Single-residue edits to a nanobody against a DUF6916 family protein

The starting design is a 114-residue nanobody (VHH), modelled against strands and an acidic loop of a DUF6916 family protein from Paenibacillus barengoltzii.

Target: MSKQWGYTTAREWIGDSVLVHPEGEEALSLRLVKVIDKGAAGPYEQFSLLFSGAVDRFLRQGLYRVEHPSVGSALWMLVPVGQDEDGYVYEAAFSISKTAESSKREEKRV

Starting design: QVQLVESGGGLVQAEGSLRLSCLVSGDVDFIFSEGWYRQAPGKQREFVARINFEGNTKYADSVRGRFTISKDNSKKTLYLQMGSLQPEDTAVYYCRLNTLGTYWGQGTQVTVSS

Predicted complex (target, then binder):
């Protein structure tokens, strides 16, 4: 069963982790640390999710399968945007079209 | 592109206080963390303090309880409040900014006299 979500729902996940499945590697956990509102462009809602990850596993920019109870399984583009000795931060950016009845449902886009 | 300019260094007597500032200029999309390092003559550059984008701080053991790192995002300025200064704190203090890359300022001299 597919799951629909968006900006408002994602803010409730701050502090939760998602499981990322790099091809040919063990899965790893990334923690949602921030949701950035990028505003609306007409019928499109734009926002980004920022995830922190451990220093011992780096993900290069790429498309990854991600799992979370509220999302299900999806393909997300993850882009590293910061690092220091203690870890990395990745961005997943979304631009989702709203429909007349969809204020409660939103689609993910990578 | 990105420049870091430290200020606020100088000569101070032991037990005194100073506040260092680091102005971040240029186009920066995302700042992961900002910090202070120091280098005394004849020694390696050492970590002093760091604040990350979540506001979490980390301090070297030698300064914990005496120094406080903070930032003002509206002014793009990182601060280091240094209290209970001792001669051992004498060093050039460097601001560091982490994005995907690492940027350093030119440093500001702090001299603590006994």
């Amino acid at each position: 069963m597919s799951k629909q979500w968006g900006y408002t729902t994602a803010r409730e996940w701050i502090g939760d982790s998602v499981l990322v499945h790099p091809e040919g590697e063990e899965a790893l956990s990334l923690r949602l640390v921030k949701v950035i509102d990028k505003g609306a462009a007409g019928p499109y809602e734009q926002f980004s999710l920022l995830f922190s990850g451990a220093v011992d596993r780096f993900l290069r920019q790429g498309l990854y399968r991600v799992e979370h109870p509220s999302v299900g399984s999806a393909l997300w583009m993850l882009v590293p945007v910061g690092q220091d000795e203690d870890g990395y931060v990745y961005e997943a950016a979304f631009s989702i079209s709203k429909t007349a009845e969809s204020s409660k449902r939103e689609e993910k886009r990578v | 592109q990105v420049q870091l300019v430290e200020s606020g260094g100088g000569l101070v007597q032991a037990e005194g206080s100073l506040r260092l500032s680091c102005l971040v200029s240029g186009d920066v999309d995302f700042i992961f963390s900002e910090g202070w390092y120091r280098q005394a003559p004849g020694k390696q550059r050492e970590f002093v303090a760091r604040i990350n984008f979540e506001g979490n701080t980390k301090y070297a053991d030698s300064v914990r309880g005496r120094f406080t790192i903070s930032k003002d995002n509206s002014k793009k300025t990182l601060y280091l409040q240094m209290g209970s200064l001792q001669p051992e704190d004498t060093a050039v203090y460097y601001c560091r900014l982490n994005t995907l890359g690492t940027y350093w300022g030119q440093g500001t001299q702090v001299t603590v006299s006994s």

Numbering is sequential along each chain and follows no antibody scheme. Most contacts fall on target residues P80 to V89, where two strands meet in a hairpin with D84, E85 and D86 at its tip. Polar and basic binder residues surround this tip, while hydrophobic ones lie along the strands. All structures and effects are computed by a prediction model, and none is confirmed experimentally. Each variant is compared with its parent, the best design so far.

1. F53Y edits a CDR2 phenylalanine that rests on target V33 and V89. The model flags an affinity gain, and the variant becomes the parent. Tyrosine touches the same valines, so the contacts do not explain the benefit of its added hydroxyl.

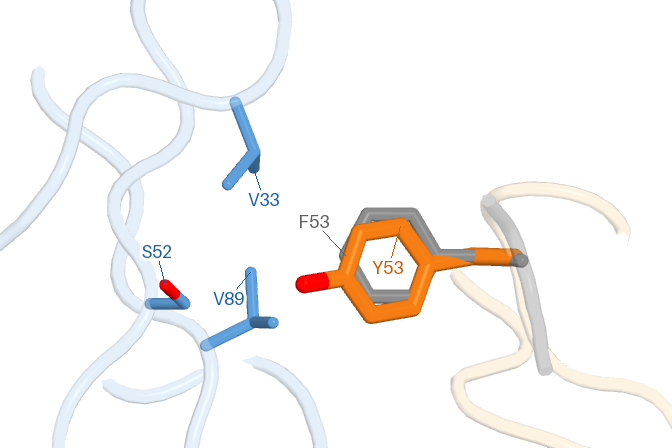
F53Y beside target V33, S52 and V89, with the old side chain gray, the new one orange and target residues blue. Dashes in these pictures mark polar contacts in a single prediction; the text follows the consensus of the predictions, so the two can differ.

2. F32V replaces a CDR1 ring that spans target G82, Q83, D84, G87, Y88 and V89. Introducing it is predicted to leave binding about the same, and the parent is kept. Valine loses target G87 and Y88 but holds the rest, suggesting that a smaller hydrophobic group suffices.

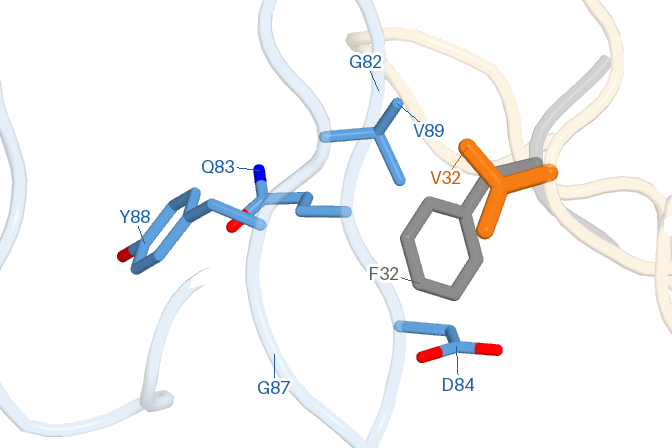
F32V with target G82, Q83, D84, G87, Y88 and V89.

3. N98H changes a CDR3 asparagine that hydrogen-bonds to the backbone of target Q83 and lies against D84. Per the model, binding moves sharply downward, so N98 stays. The variant has no reliable placement on the target. The bulkier imidazole may be unable to reproduce the amide's hydrogen-bond geometry.

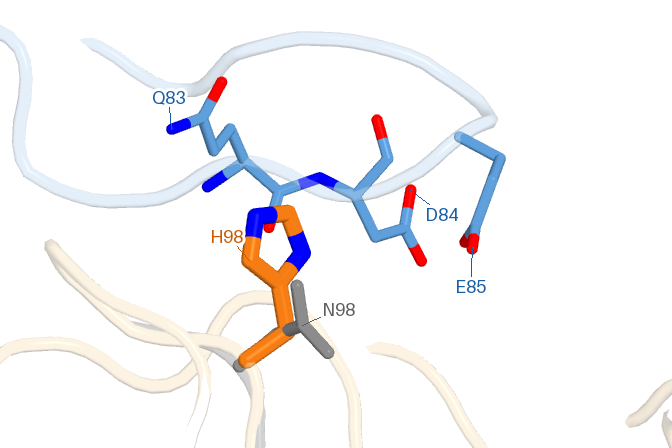
N98H overlaid on the parent's pose, with target Q83, D84 and E85.

4. E54D shortens a CDR2 glutamate that forms a salt bridge with target R31 and touches V33. Once it is introduced, the nanobody becomes a much weaker predicted binder, and the edit is dropped. The binding mode is uncertain. Since aspartate keeps the charge, the reach toward target R31 probably matters.

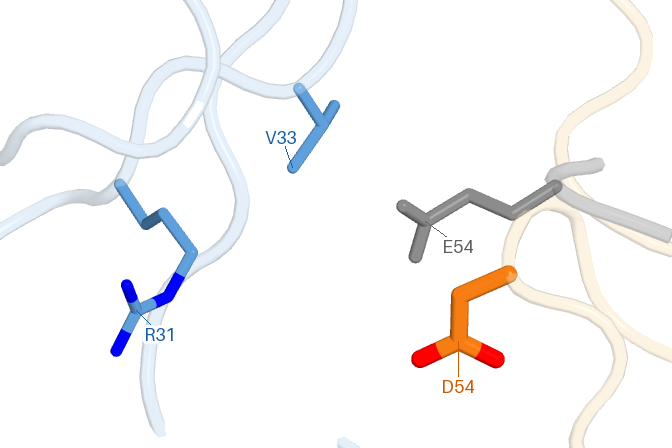
E54D with target R31 and V33.

5. S33A removes a CDR1 hydroxyl from a serine that hydrogen-bonds to target D84. The prediction flags a large affinity loss, and S33 is retained. No dependable complex emerges, plausibly because alanine leaves the target carboxylate short of a hydrogen-bond donor.

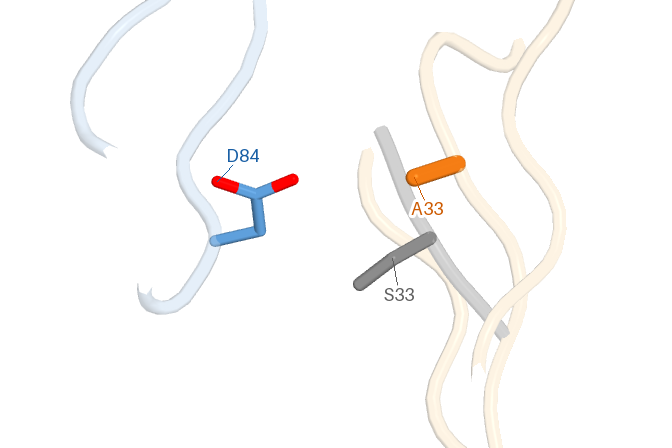
S33A with target D84.

6. R50E reverses the charge of a CDR2 arginine that pairs with target D84 and D86. The edit is expected to lower binding greatly and is discarded. The model cannot place this variant with confidence. Glutamate would remove the salt bridges and probably repel the acidic tip.

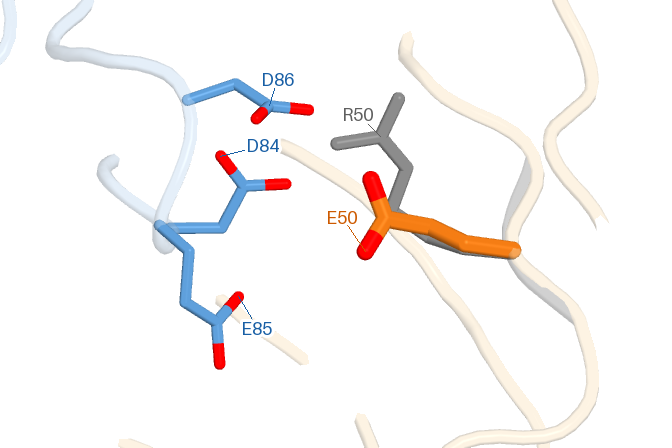
R50E overlaid on the parent's pose, with target D84, E85 and D86.

7. S33N puts an amide in place of the binder hydroxyl that bonds to target D84. Modelled binding falls far below that of the parent, which is kept. New contacts cannot be assigned. Together with S33A, this suggests that the site needs both a donor and a small side chain.

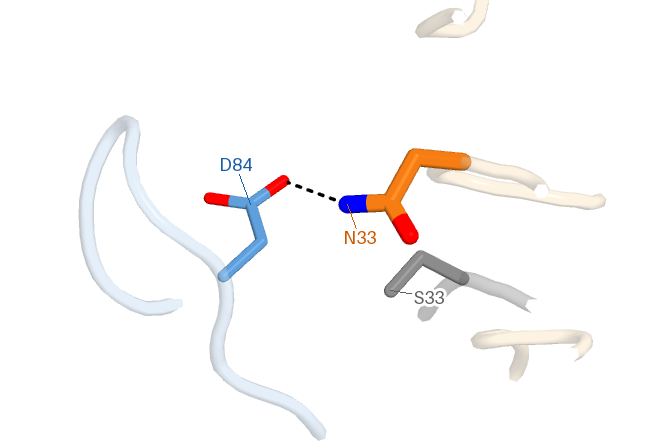
S33N with target D84.

8. T99H alters a CDR3 threonine whose backbone hydrogen-bonds to the backbone of target Q83. With histidine, the design is a far weaker binder in the prediction, so T99 stays. The pose is unresolved, and a main-chain bond alone does not explain this sensitivity. The β-branched threonine may favor the extended conformation that such pairing needs.

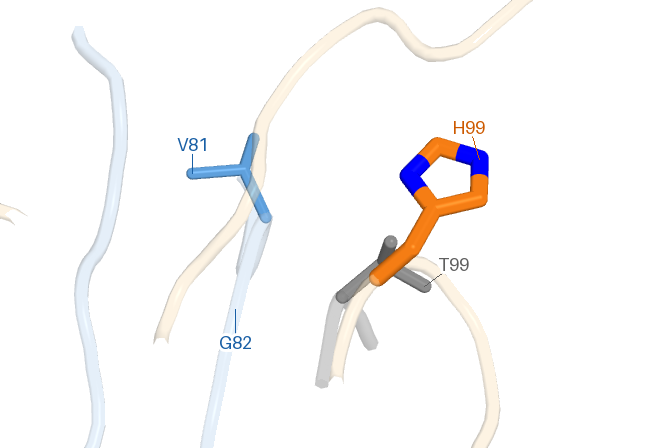
T99H overlaid on the parent's pose, with target V81 and G82.

9. Y53L exchanges the CDR2 tyrosine lying on target V33 and V89 for an aliphatic residue. The model flags a steep loss of affinity, and Y53 is retained. No trustworthy pose results. Since phenylalanine and tyrosine both support the interface, a flat ring probably covers these valines better than branched leucine does.

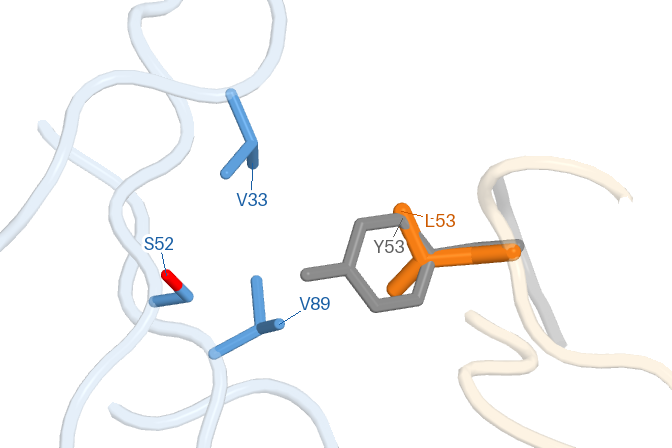
Y53L overlaid on the parent's pose, with target V33, S52 and V89.

10. R50N substitutes a short, neutral amide for the arginine bridging target D84 and D86. Introducing it lowers predicted binding severely, so the parent stands. The variant's placement is uncertain. Alongside R50E, this implies that avoiding repulsion is insufficient and that the site needs arginine's charge, its length or both.

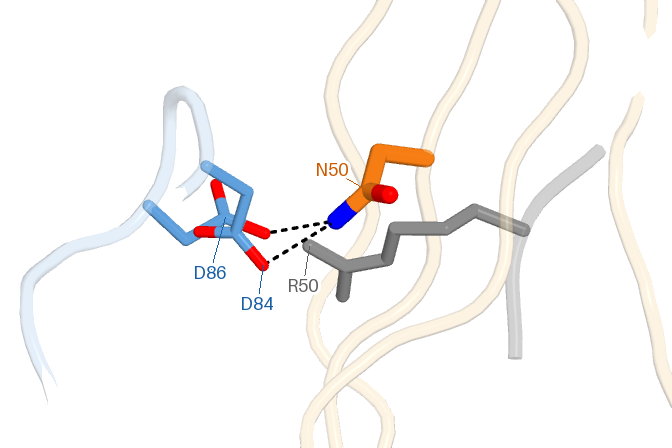
R50N with target D84 and D86.

11. R96N replaces the CDR3 arginine that forms a salt bridge with target E85. Per the model, binding drops far below the parent's, and the edit is set aside. No reliable contacts can be read. Asparagine is probably too short to reach target E85 and offers no countercharge.

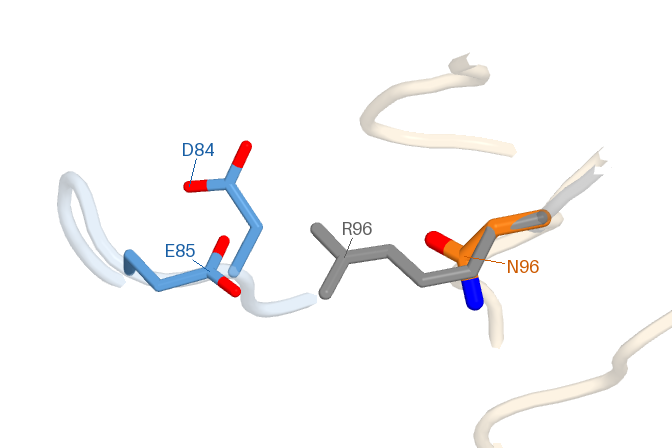
R96N overlaid on the parent's pose, with target D84 and E85.

12. L100S edits a CDR3 leucine that sits on target P80 and V81 and makes a backbone hydrogen bond to Q83. Once serine is in place, the design is expected to bind much more weakly, and the parent is kept. The model finds no convincing complex, probably because a small polar group leaves this hydrophobic patch uncovered.

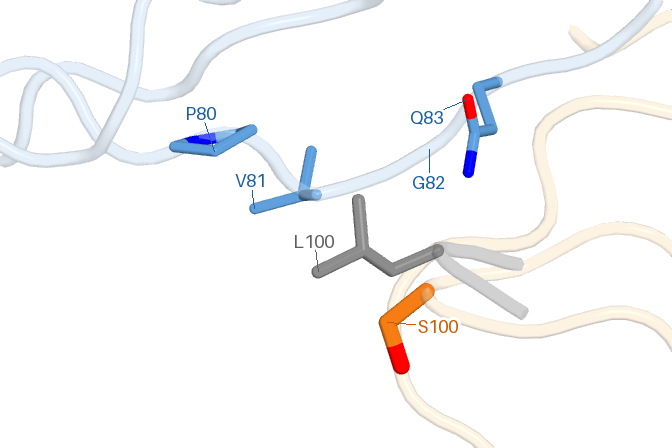
L100S overlaid on the parent's pose, with target P80 to Q83.

13. L100V places a shorter hydrophobic residue at the same site over target P80 and V81. The prediction flags a large affinity loss, and the edit is not carried forward. The pose is again uncertain. Hydrophobicity alone appears insufficient, perhaps because valine cannot reach the patch.

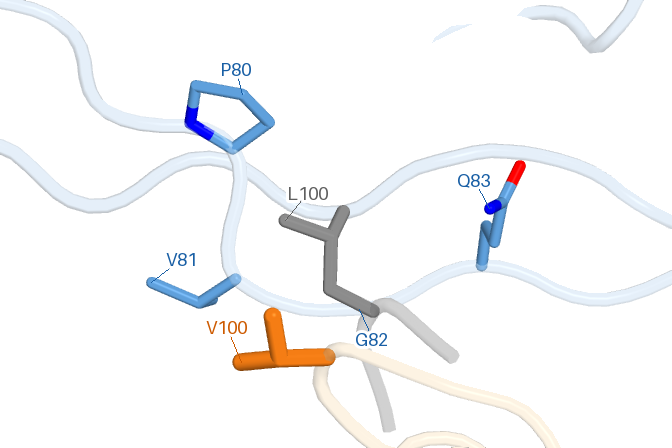
L100V overlaid on the parent's pose, with target P80 to Q83.

14. L100M swaps the leucine on target P80 and V81 for an unbranched thioether. Introducing it is predicted to raise binding, and the variant, which also carries F53Y, becomes the parent. Methionine keeps leucine's contacts, extends the packing to target G82 and Q83, and adds a main-chain hydrogen bond with the backbone of target V81. Its length and flexibility probably let it follow the strand, consistent with the losses for the shorter serine and valine.

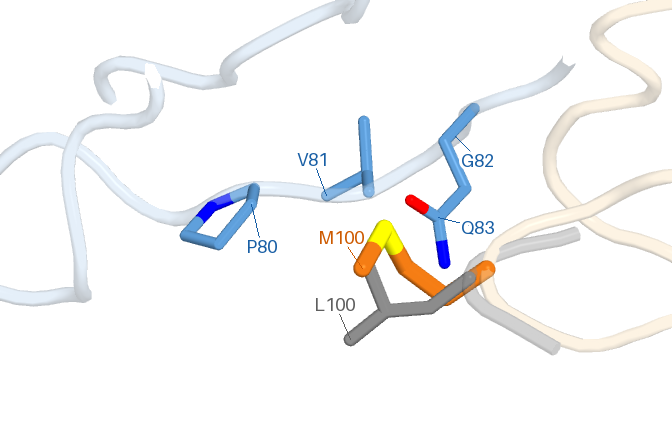
L100M with target P80, V81, G82 and Q83.

15. F32M replaces the CDR1 ring covering target G82 to D84 and G87 to V89. Per the model, binding moves upward, and the edit joins F53Y and L100M in the parent. Methionine keeps these contacts except target G87, and binder R50 now also rests against target E85. Unlike valine, methionine still reaches target Y88, and it may adapt to the hairpin better than a rigid ring.

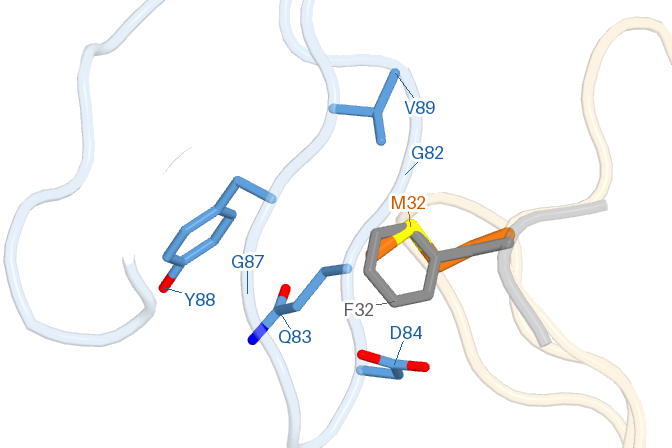
F32M with target G82, Q83, D84, G87, Y88 and V89.

16. E34M changes a CDR1 glutamate that has no persistent contact with the target. With this edit, predicted binding is neither appreciably tighter nor weaker, and the parent is kept. Methionine makes no lasting contact either, which probably explains why removing the charge matters little.

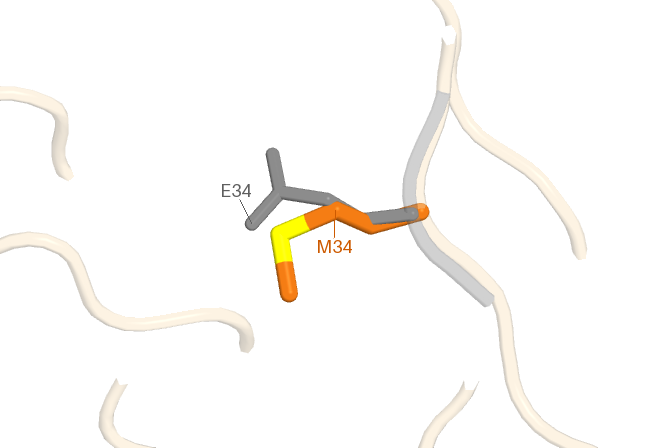
E34M, with no target residue near enough to be drawn.

17. F30K puts lysine in place of a CDR1 phenylalanine nestled against target L50, V81, G82 and V89. The model flags a large affinity loss, so F30 stays. No reliable binding mode is found. Losing the ring's packing and burying a charge among nonpolar residues are both likely costs.

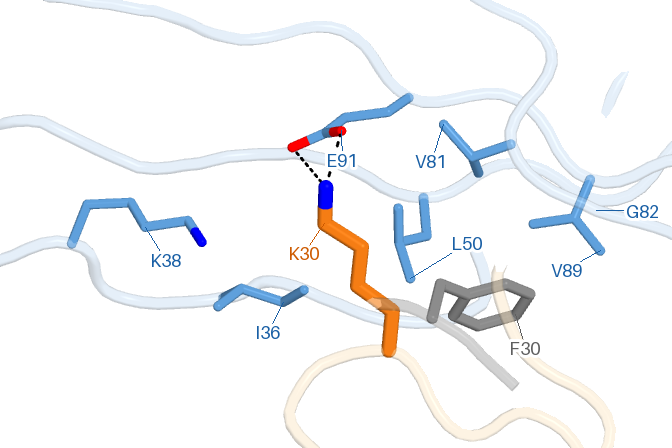
F30K with target I36, K38, L50, V81, G82, V89 and E91.

The best design overall is F32M/F53Y/L100M. It has a confidently modelled interface and is predicted to bind far better than the starting design.

Final design: QVQLVESGGGLVQAEGSLRLSCLVSGDVDFIMSEGWYRQAPGKQREFVARINYEGNTKYADSVRGRFTISKDNSKKTLYLQMGSLQPEDTAVYYCRLNTMGTYWGQGTQVTVSS

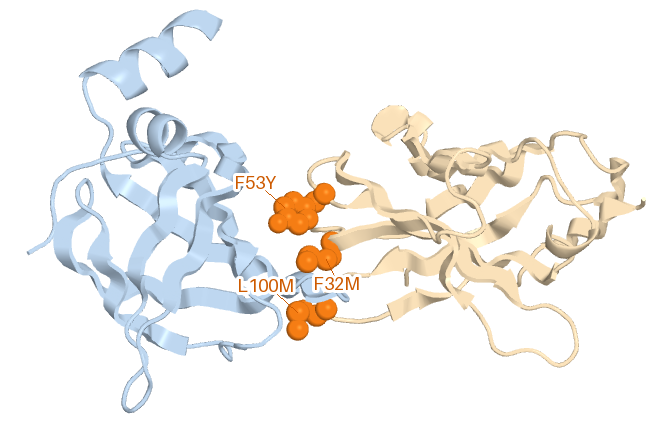
The final complex, with the target pale blue, the binder pale orange and the side chains of F32M/F53Y/L100M as orange spheres.

The predictions favor a binder that surrounds the target's acidic tip with positive charges and hydrogen-bond donors. In the final complex, binder R50 forms salt bridges with target D84, E85 and D86, binder R96 pairs with target E85, and the small hydroxyl of binder S33 bonds to target D84. Binder K58 and Y37 also engage the tip, although no variant tests them. Binder N98 and T99 hold the backbone of target Q83, and binder position 54 favors glutamate over the shorter aspartate opposite target R31.

Along the strands, the predictions favor nonpolar packing with enough reach. On the binder, this means phenylalanine at 30, an aromatic ring at 53 (preferably tyrosine), and methionine at 32 and 100, with M100 also reaching target F58 in the final complex. Binder position 32 tolerates several hydrophobic shapes, and 34 accepts either residue tried. The predictions disfavor neutralizing or reversing the charge of the binder's interface arginines, shortening 54 or 100, removing the hydroxyl at 33 or the ring at 53, placing histidine at 98 or 99, and putting lysine at 30.